# Side-chain replacements in a minibinder against a Mucorales Arf-GAP protein

A lone tryptophan, set on a strand, marked the site examined here on an Arf-GAP domain-containing protein from Mucorales. The site also included an arginine-bearing helix and a C-terminal helical stretch rich in glutamate and hydrophobic residues. All structures and binding changes described here were computed, not observed in experiments.

Target sequence: MSDYKQLLLEIQKRPGNRLCFDCSAPNPQWASVSYGIFICLNCSGVHRSFGVHVSFVRSISMDKWLDDQIKKMDFGGNEKAKEFFEAQPDYSSNMTPSQKYHSRFATAYRQKLNAQATENETKQRPITRQTSTPKEHNEEEDFFTATIRSLQG

Starting binder sequence: GISEEEYRRLMREFDRARREAAELVEEVADNPEINEKAKRLLVAIARLDGMIQYMVYEGIPISEERYERVMRKIAQGREVVEEIREEYRAQ

Computed backbone of the complex, before any changes:
Amino acid sequence: MSDYKQLLLEIQKRPGNRLCFDCSAPNPQWASVSYGIFICLNCSGVHRSFGVHVSFVRSISMDKWLDDQIKKMDFGGNEKAKEFFEAQPDYSSNMTPSQKYHSRFATAYRQKLNAQATENETKQRPITRQTSTPKEHNEEEDFFTATIRSLQG
Amino acid sequence: GISEEEYRRLMREFDRARREAAELVEEVADNPEINEKAKRLLVAIARLDGMIQYMVYEGIPISEERYERVMRKIAQGREVVEEIREEYRAQ
Repeated sequence: MSDYKQLLLEIQKRPGNRLCFDCSAPNPQWASVSYGIFICLNCSGVHRSFGVHVSFVRSISMDKWLDDQIKKMDFGGNEKAKEFFEAQPDYSSNMTPSQKYHSRFATAYRQKLNAQATENETKQRPITRQTSTPKEHNEEEDFFTATIRSLQG
Repeated sequence: GISEEEYRRLMREFDRARREAAELVEEVADNPEINEKAKRLLVAIARLDGMIQYMVYEGIPISEERYERVMRKIAQGREVVEEIREEYRAQ
């Protein structure tokens, strides 16, 4: 339950993970699970604009993490993603973020990483639902309301 | 759930709100008290966005009622961006 934060912090100590993958800003606090990369707040906003099927963004400290999401960060990392992208014949260092993440090689990398994370699982693994339903997401709406009230008071 | 058009509109509004809040955090960086307010606002917007992203990732439909509530909250967040900016400029 509480160990995923420690795992993410250990993964983040690896070379390359201490700088935003897209802009090199130090100490990124966000991640794209889809690519196993660490990104800064501003770049996380750009990634969210692509849609969850292109880039699934989580906060290292504020979101809950599932095992398969941790595995993608563990198998991935900024260095591996950089090496894969830069090896592609149609990669260019002056691509916009939209061009890069909508490219054929970005799609290939997402699929590769997902396959690696899934390969370590037995088929038919139940998705987390022993007795619970998906948690009602009013918690985040309530947090927002409380925050706005506090800032306007 | 909501239509594809409604979903795209929601994503655009979140993107705008996140960008404005992030810009505010940088704009007010030299005033720790006001900068903390800007950071708290950005966190609240980001968590709300994260809820929506999680629902879509899990295949949980977004009801029209939730869409309307979330759209109103995004608008409130953008209003607070301007309120914090005004507080910063008034000092």

The 91-residue binder met the target mainly through its second helix, flanked by the first and third. Each variant was built on and compared with the baseline, the best design up to that point.

## 1. Lys37Gln

With Lys37Gln, predicted affinity stayed about level, and the baseline was kept. Both side chains, on the binder's second helix, rested against target Leu151. The contact probably relied on the methylene groups they share rather than on the positive charge.

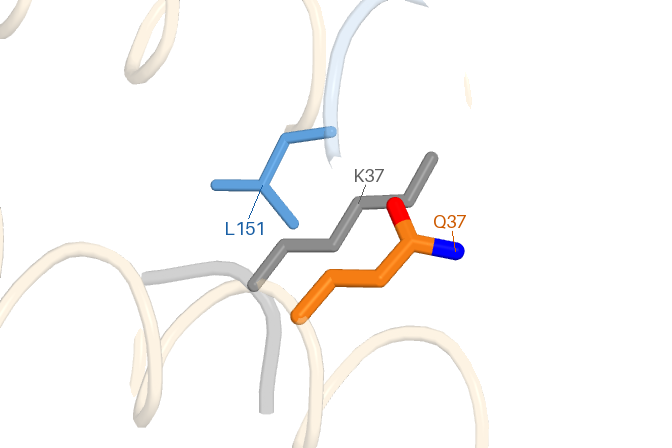
Lys37Gln beside target Leu151, with the old side chain in gray, the new one in orange and the target in blue. Here and below, any dashes link polar atoms that lie close in one sampled model; only those that persist from model to model count as bonds in the text.

## 2. Lys73Val

Once Lys73Val was in the sequence, modelled affinity was essentially unchanged, so it was not retained. On the third helix, lysine had packed against target Phe144 and formed a salt bridge with Glu141; valine kept only the Phe144 contact. The bridge may have been dispensable because binder Arg66 and Arg69 also paired with Glu141.

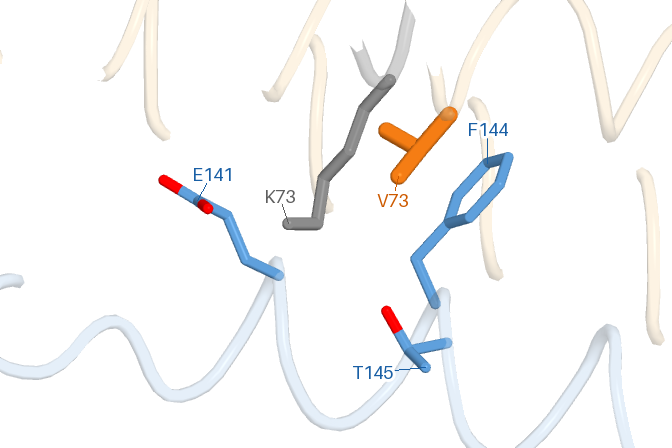
Lys73Val with target Glu141, Phe144 and Thr145.

## 3. Leu41Ile

Variant Leu41Ile behaved in the predictions much like the baseline, which stood. The second-helix leucine had packed against target Leu151, whereas isoleucine only grazed Phe144, Thr147, Ile148 and Leu151. This largely nonpolar patch apparently accepted a differently branched hydrocarbon.

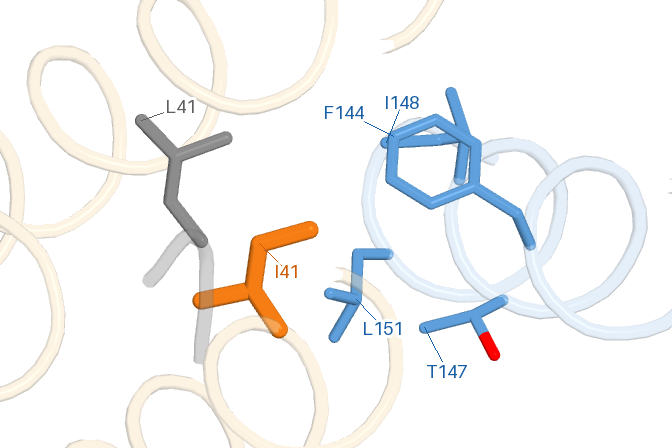
Leu41Ile with target Phe144, Thr147, Ile148 and Leu151.

## 4. Ala46Val

With Ala46Val, predicted affinity increased, and the variant became the baseline. Alanine, on the second helix, had contacted target Trp30; valine kept that contact and also reached Met62. Its two additional methyl groups plausibly buried more of these hydrophobic side chains.

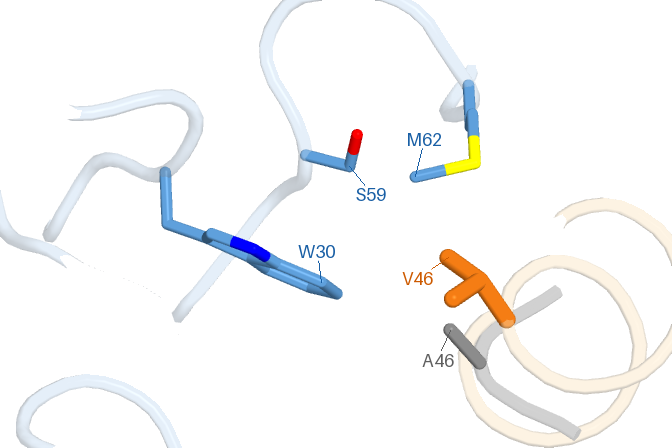
Ala46Val with target Trp30, Ser59 and Met62.

## 5. Val43Lys and Asp49Ser

Once Val43Lys and Asp49Ser were both in the second helix, computed affinity was higher, and the pair was carried forward. Valine had packed against target Met62 and Phe143, while lysine kept Met62 in this model. Serine replaced aspartate's salt bridge to target Arg48 with a hydrogen bond. Elsewhere, binder Arg18 gained contacts with target Leu41 and Ser44, and binder Gln53 with Phe56. Neither replacement was tested alone, so neither could be credited.

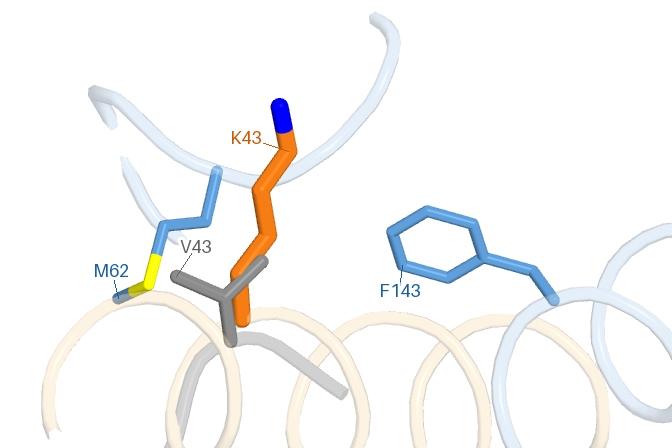
Val43Lys with target Met62 and Phe143.

## 6. Leu41Gln

Variant Leu41Gln behaved in the model as a severely compromised binder and was discarded. Unlike leucine, which lay against target Leu151, glutamine found no stable partner. The binder shifted position, and its Lys37 also lost Leu151. A polar amide probably could not replace the hydrocarbon that seated this end of the second helix.

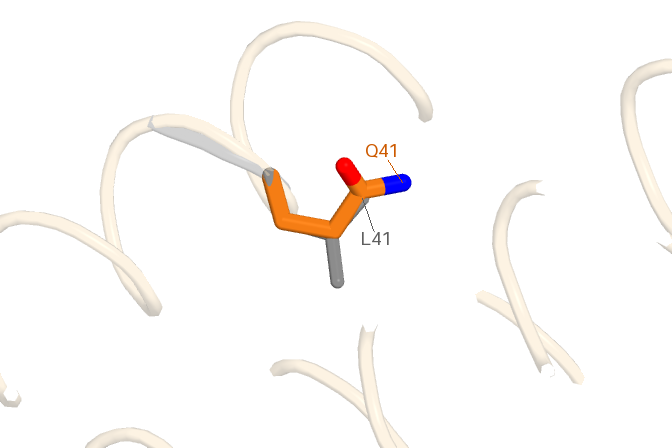
Leu41Gln, with the old binder laid onto the new pose and no target residue close enough to draw.

## 7. Met11Tyr and Tyr57Val

With Met11Tyr and Tyr57Val together, predicted affinity fell sharply, and neither was kept. Either residue at first-helix position 11 only brushed target Arg48, and either at second-helix position 57 packed against Val52 and Phe56. Binder Arg19 lost its packing on target Asn42. Removing the aromatic ring beside Phe56 may have mattered, but the contacts neither explained so large a loss nor assigned it to one replacement.

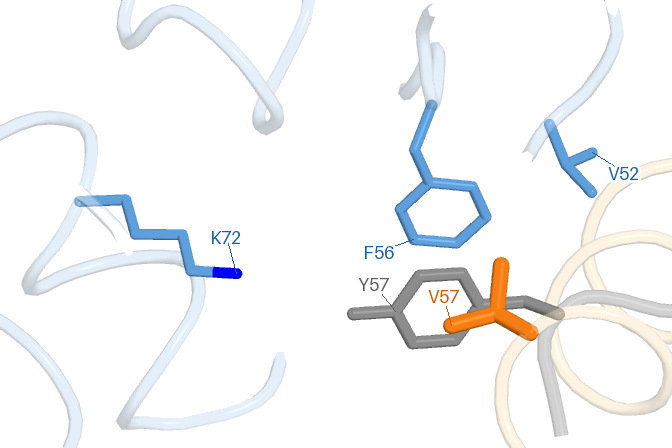
Tyr57Val with target Val52, Phe56 and Lys72.

## 8. Ala44Leu and Glu58Tyr

Once Ala44Leu and Glu58Tyr were in the second helix, modelled affinity was lower, and the baseline remained. Leucine kept alanine's contacts with target Phe143, Phe144 and Thr147 and added Ile148. Tyrosine skimmed target Leu66, Asp68 and Gln69, where glutamate had made no lasting contact. Binder Gln53 lost both Phe56 and its hydrogen bond to the backbone of target Val57. Either larger side chain could have disturbed the fit.

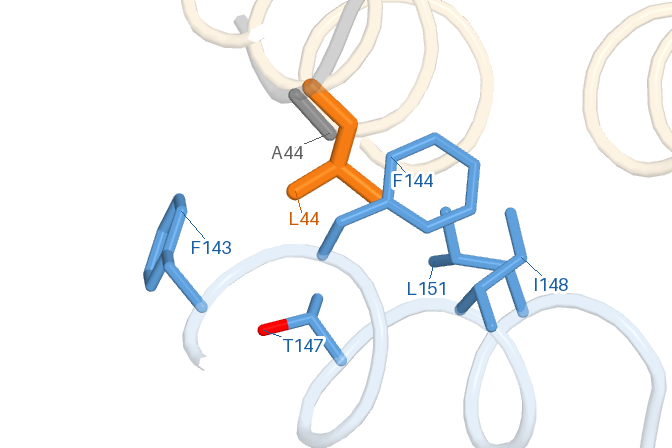
Ala44Leu with target Phe143, Phe144, Thr147, Ile148 and Leu151.

## 9. Met51Ile

Variant Met51Ile was predicted to bind about as well as the baseline and was not adopted. On the second helix, methionine had lain against target Glu140 and Glu141, whereas isoleucine lay against His137 and Glu140. Binder Glu58 also gained a salt bridge to target Arg129. One set of contacts seemed to substitute for the other.

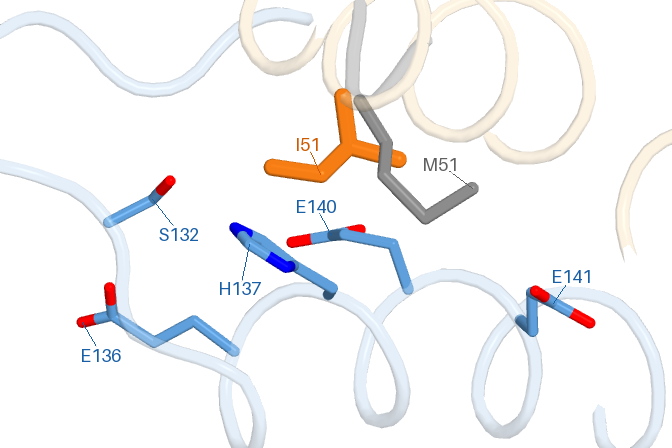
Met51Ile with target Ser132, Glu136, His137, Glu140 and Glu141.

## 10. Asp15His and Leu42Val

With Asp15His and Leu42Val combined, computed affinity decreased steeply, and both were dropped. On the first helix, aspartate had lightly touched target Leu41 and Gly45, while histidine packed against Asn42 and Gly45; binder Arg19 lost its own packing on Asn42. On the second helix, valine scarcely reached target Met62, which leucine had contacted well. Crowding by histidine, weaker hydrophobic packing by valine, or both could have been responsible.

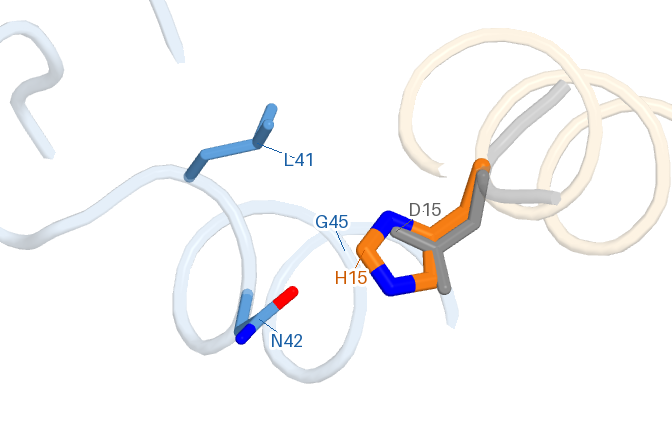
Asp15His with target Leu41, Asn42 and Gly45.

## 11. Leu41Glu

Once Leu41Glu was in the sequence, predicted affinity was far lower, and the baseline was kept. As with glutamine, the contact with target Leu151 vanished, the binder moved, and its Lys37 left Leu151 too. Since the neutral amide had also fared badly, lost hydrophobic packing was a likelier cause than charge alone.

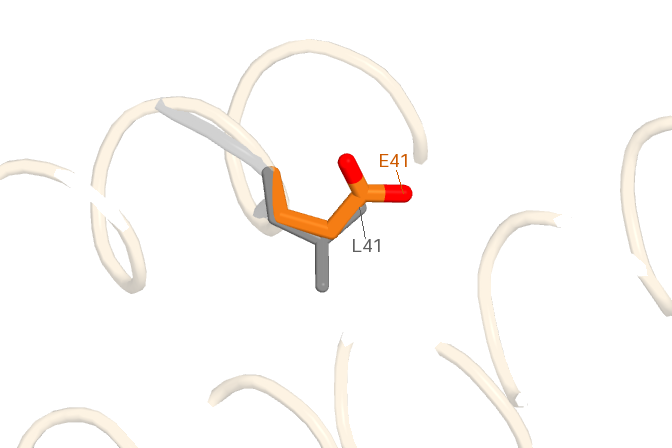
Leu41Glu, with the old binder laid onto the new pose and no target residue near enough to show.

## 12. Leu41Val

Variant Leu41Val behaved in the model as the baseline's equal and did not displace it. Valine traded leucine's packing on target Leu151 for glancing contacts with Thr147, Ile148 and Leu151, while binder Arg40 gained Leu151. Across the replacements at this position, nonpolar character appeared to matter more than exact size or shape.

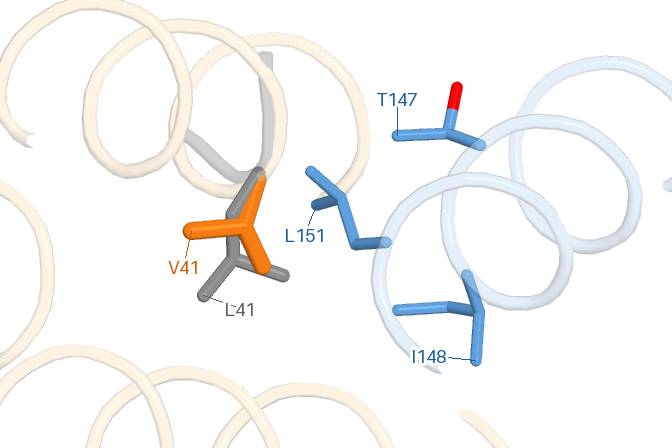
Leu41Val with target Thr147, Ile148 and Leu151.

## 13. Ala44Met

With Ala44Met, predicted affinity decreased, and alanine was retained. Methionine met the same target residues, Phe143, Phe144 and Thr147, so its bulk brought no new partner. The helices probably approached too closely here for a long side chain, a reading consistent with the earlier variant containing Ala44Leu.

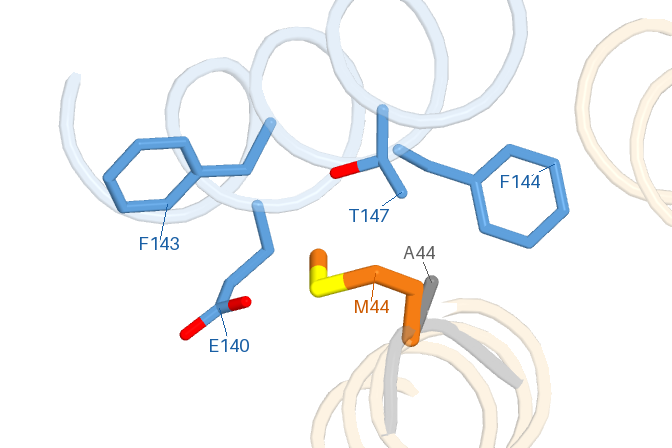
Ala44Met with target Glu140, Phe143, Phe144 and Thr147.

## 14. Ile60Val

Once Ile60Val was introduced, modelled affinity stayed about the same, as did the baseline. Neither residue, in the loop after the second helix, held a consistent contact with the target, so removing one carbon presumably cost little.

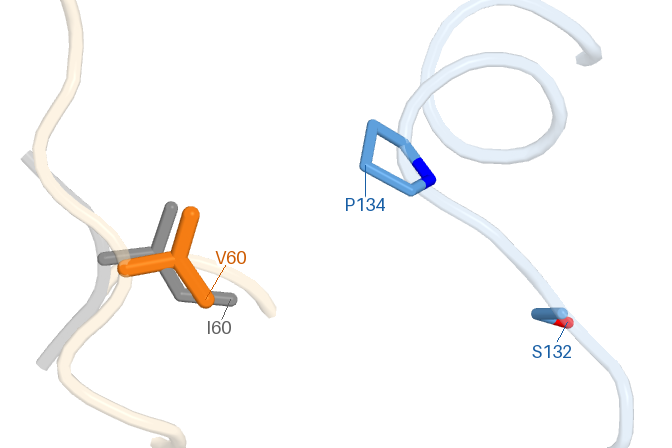
Ile60Val with target Ser132 and Pro134.

## 15. Arg18Ile

Variant Arg18Ile behaved in the predictions as a greatly improved binder and became the baseline. The first-helix arginine had packed against target Trp30 and Leu41 and hydrogen-bonded to Ser44 and the Leu41 backbone, but it also sat near the like charge of Arg48. Isoleucine kept only Trp30. Binder Asp15 gained a salt bridge to Arg48 and packing on Gly45, while binder Ser49 lost its hydrogen bond to Arg48. Relief of repulsion, with a nonpolar partner for Trp30, probably outweighed the lost bonds.

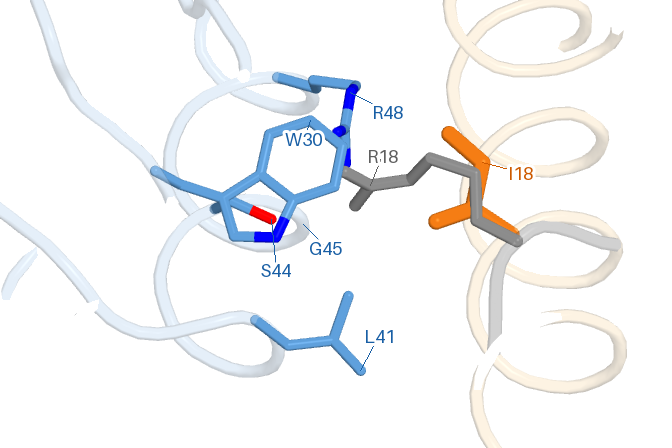
Arg18Ile with target Trp30, Leu41, Ser44, Gly45 and Arg48.

## The final design and the preferences of the target

The best design overall carried Arg18Ile, Val43Lys, Ala46Val and Asp49Ser. It was predicted to bind far better than the starting design, through a confidently modelled interface.

Final binder sequence: GISEEEYRRLMREFDRAIREAAELVEEVADNPEINEKAKRLLKAIVRLSGMIQYMVYEGIPISEERYERVMRKIAQGREVVEEIREEYRAQ

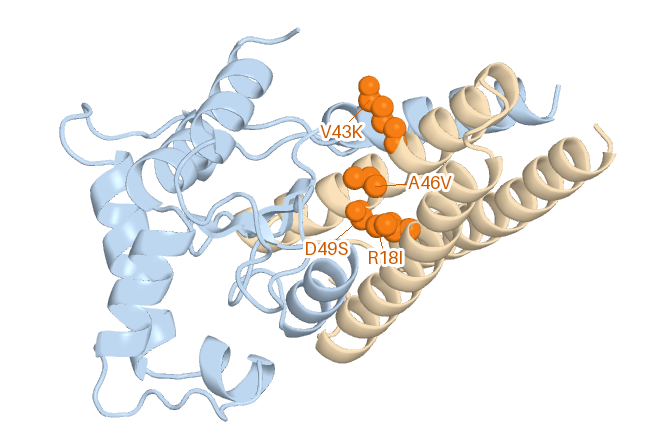
The final complex, with the target in pale blue, the binder in pale orange and side chains that differ from the start as orange spheres.

The predictions favored hydrophobic cover for target Trp30 and Met62, supplied by binder Ile18 and Val46, with Leu42 and Lys43 also against Met62. Along the target's C-terminal helix, they favored a small residue at binder position 44, facing Phe143, Phe144 and Thr147, and an aliphatic one at position 41, facing Leu151. Leucine, isoleucine and valine all served there.

The favored design also matched the target's charges: binder Asp15 paired with Arg48, Arg47 with Glu140, and Arg66, Arg69 and Lys73 with Glu141, although the Lys73 bridge appeared dispensable. Binder Gln53 and Tyr57 covered the loop bearing target Val52 and Phe56. Positions 37, 51 and 60 tolerated the replacements tried, while Lys43 and Ser49 were supported only as a pair.

The predictions disfavored polar or acidic residues at position 41, added bulk at position 44, and arginine at position 18, near target Arg48. They also weighed against Met11Tyr with Tyr57Val, and Asp15His with Leu42Val, without showing which member of either pair did the harm.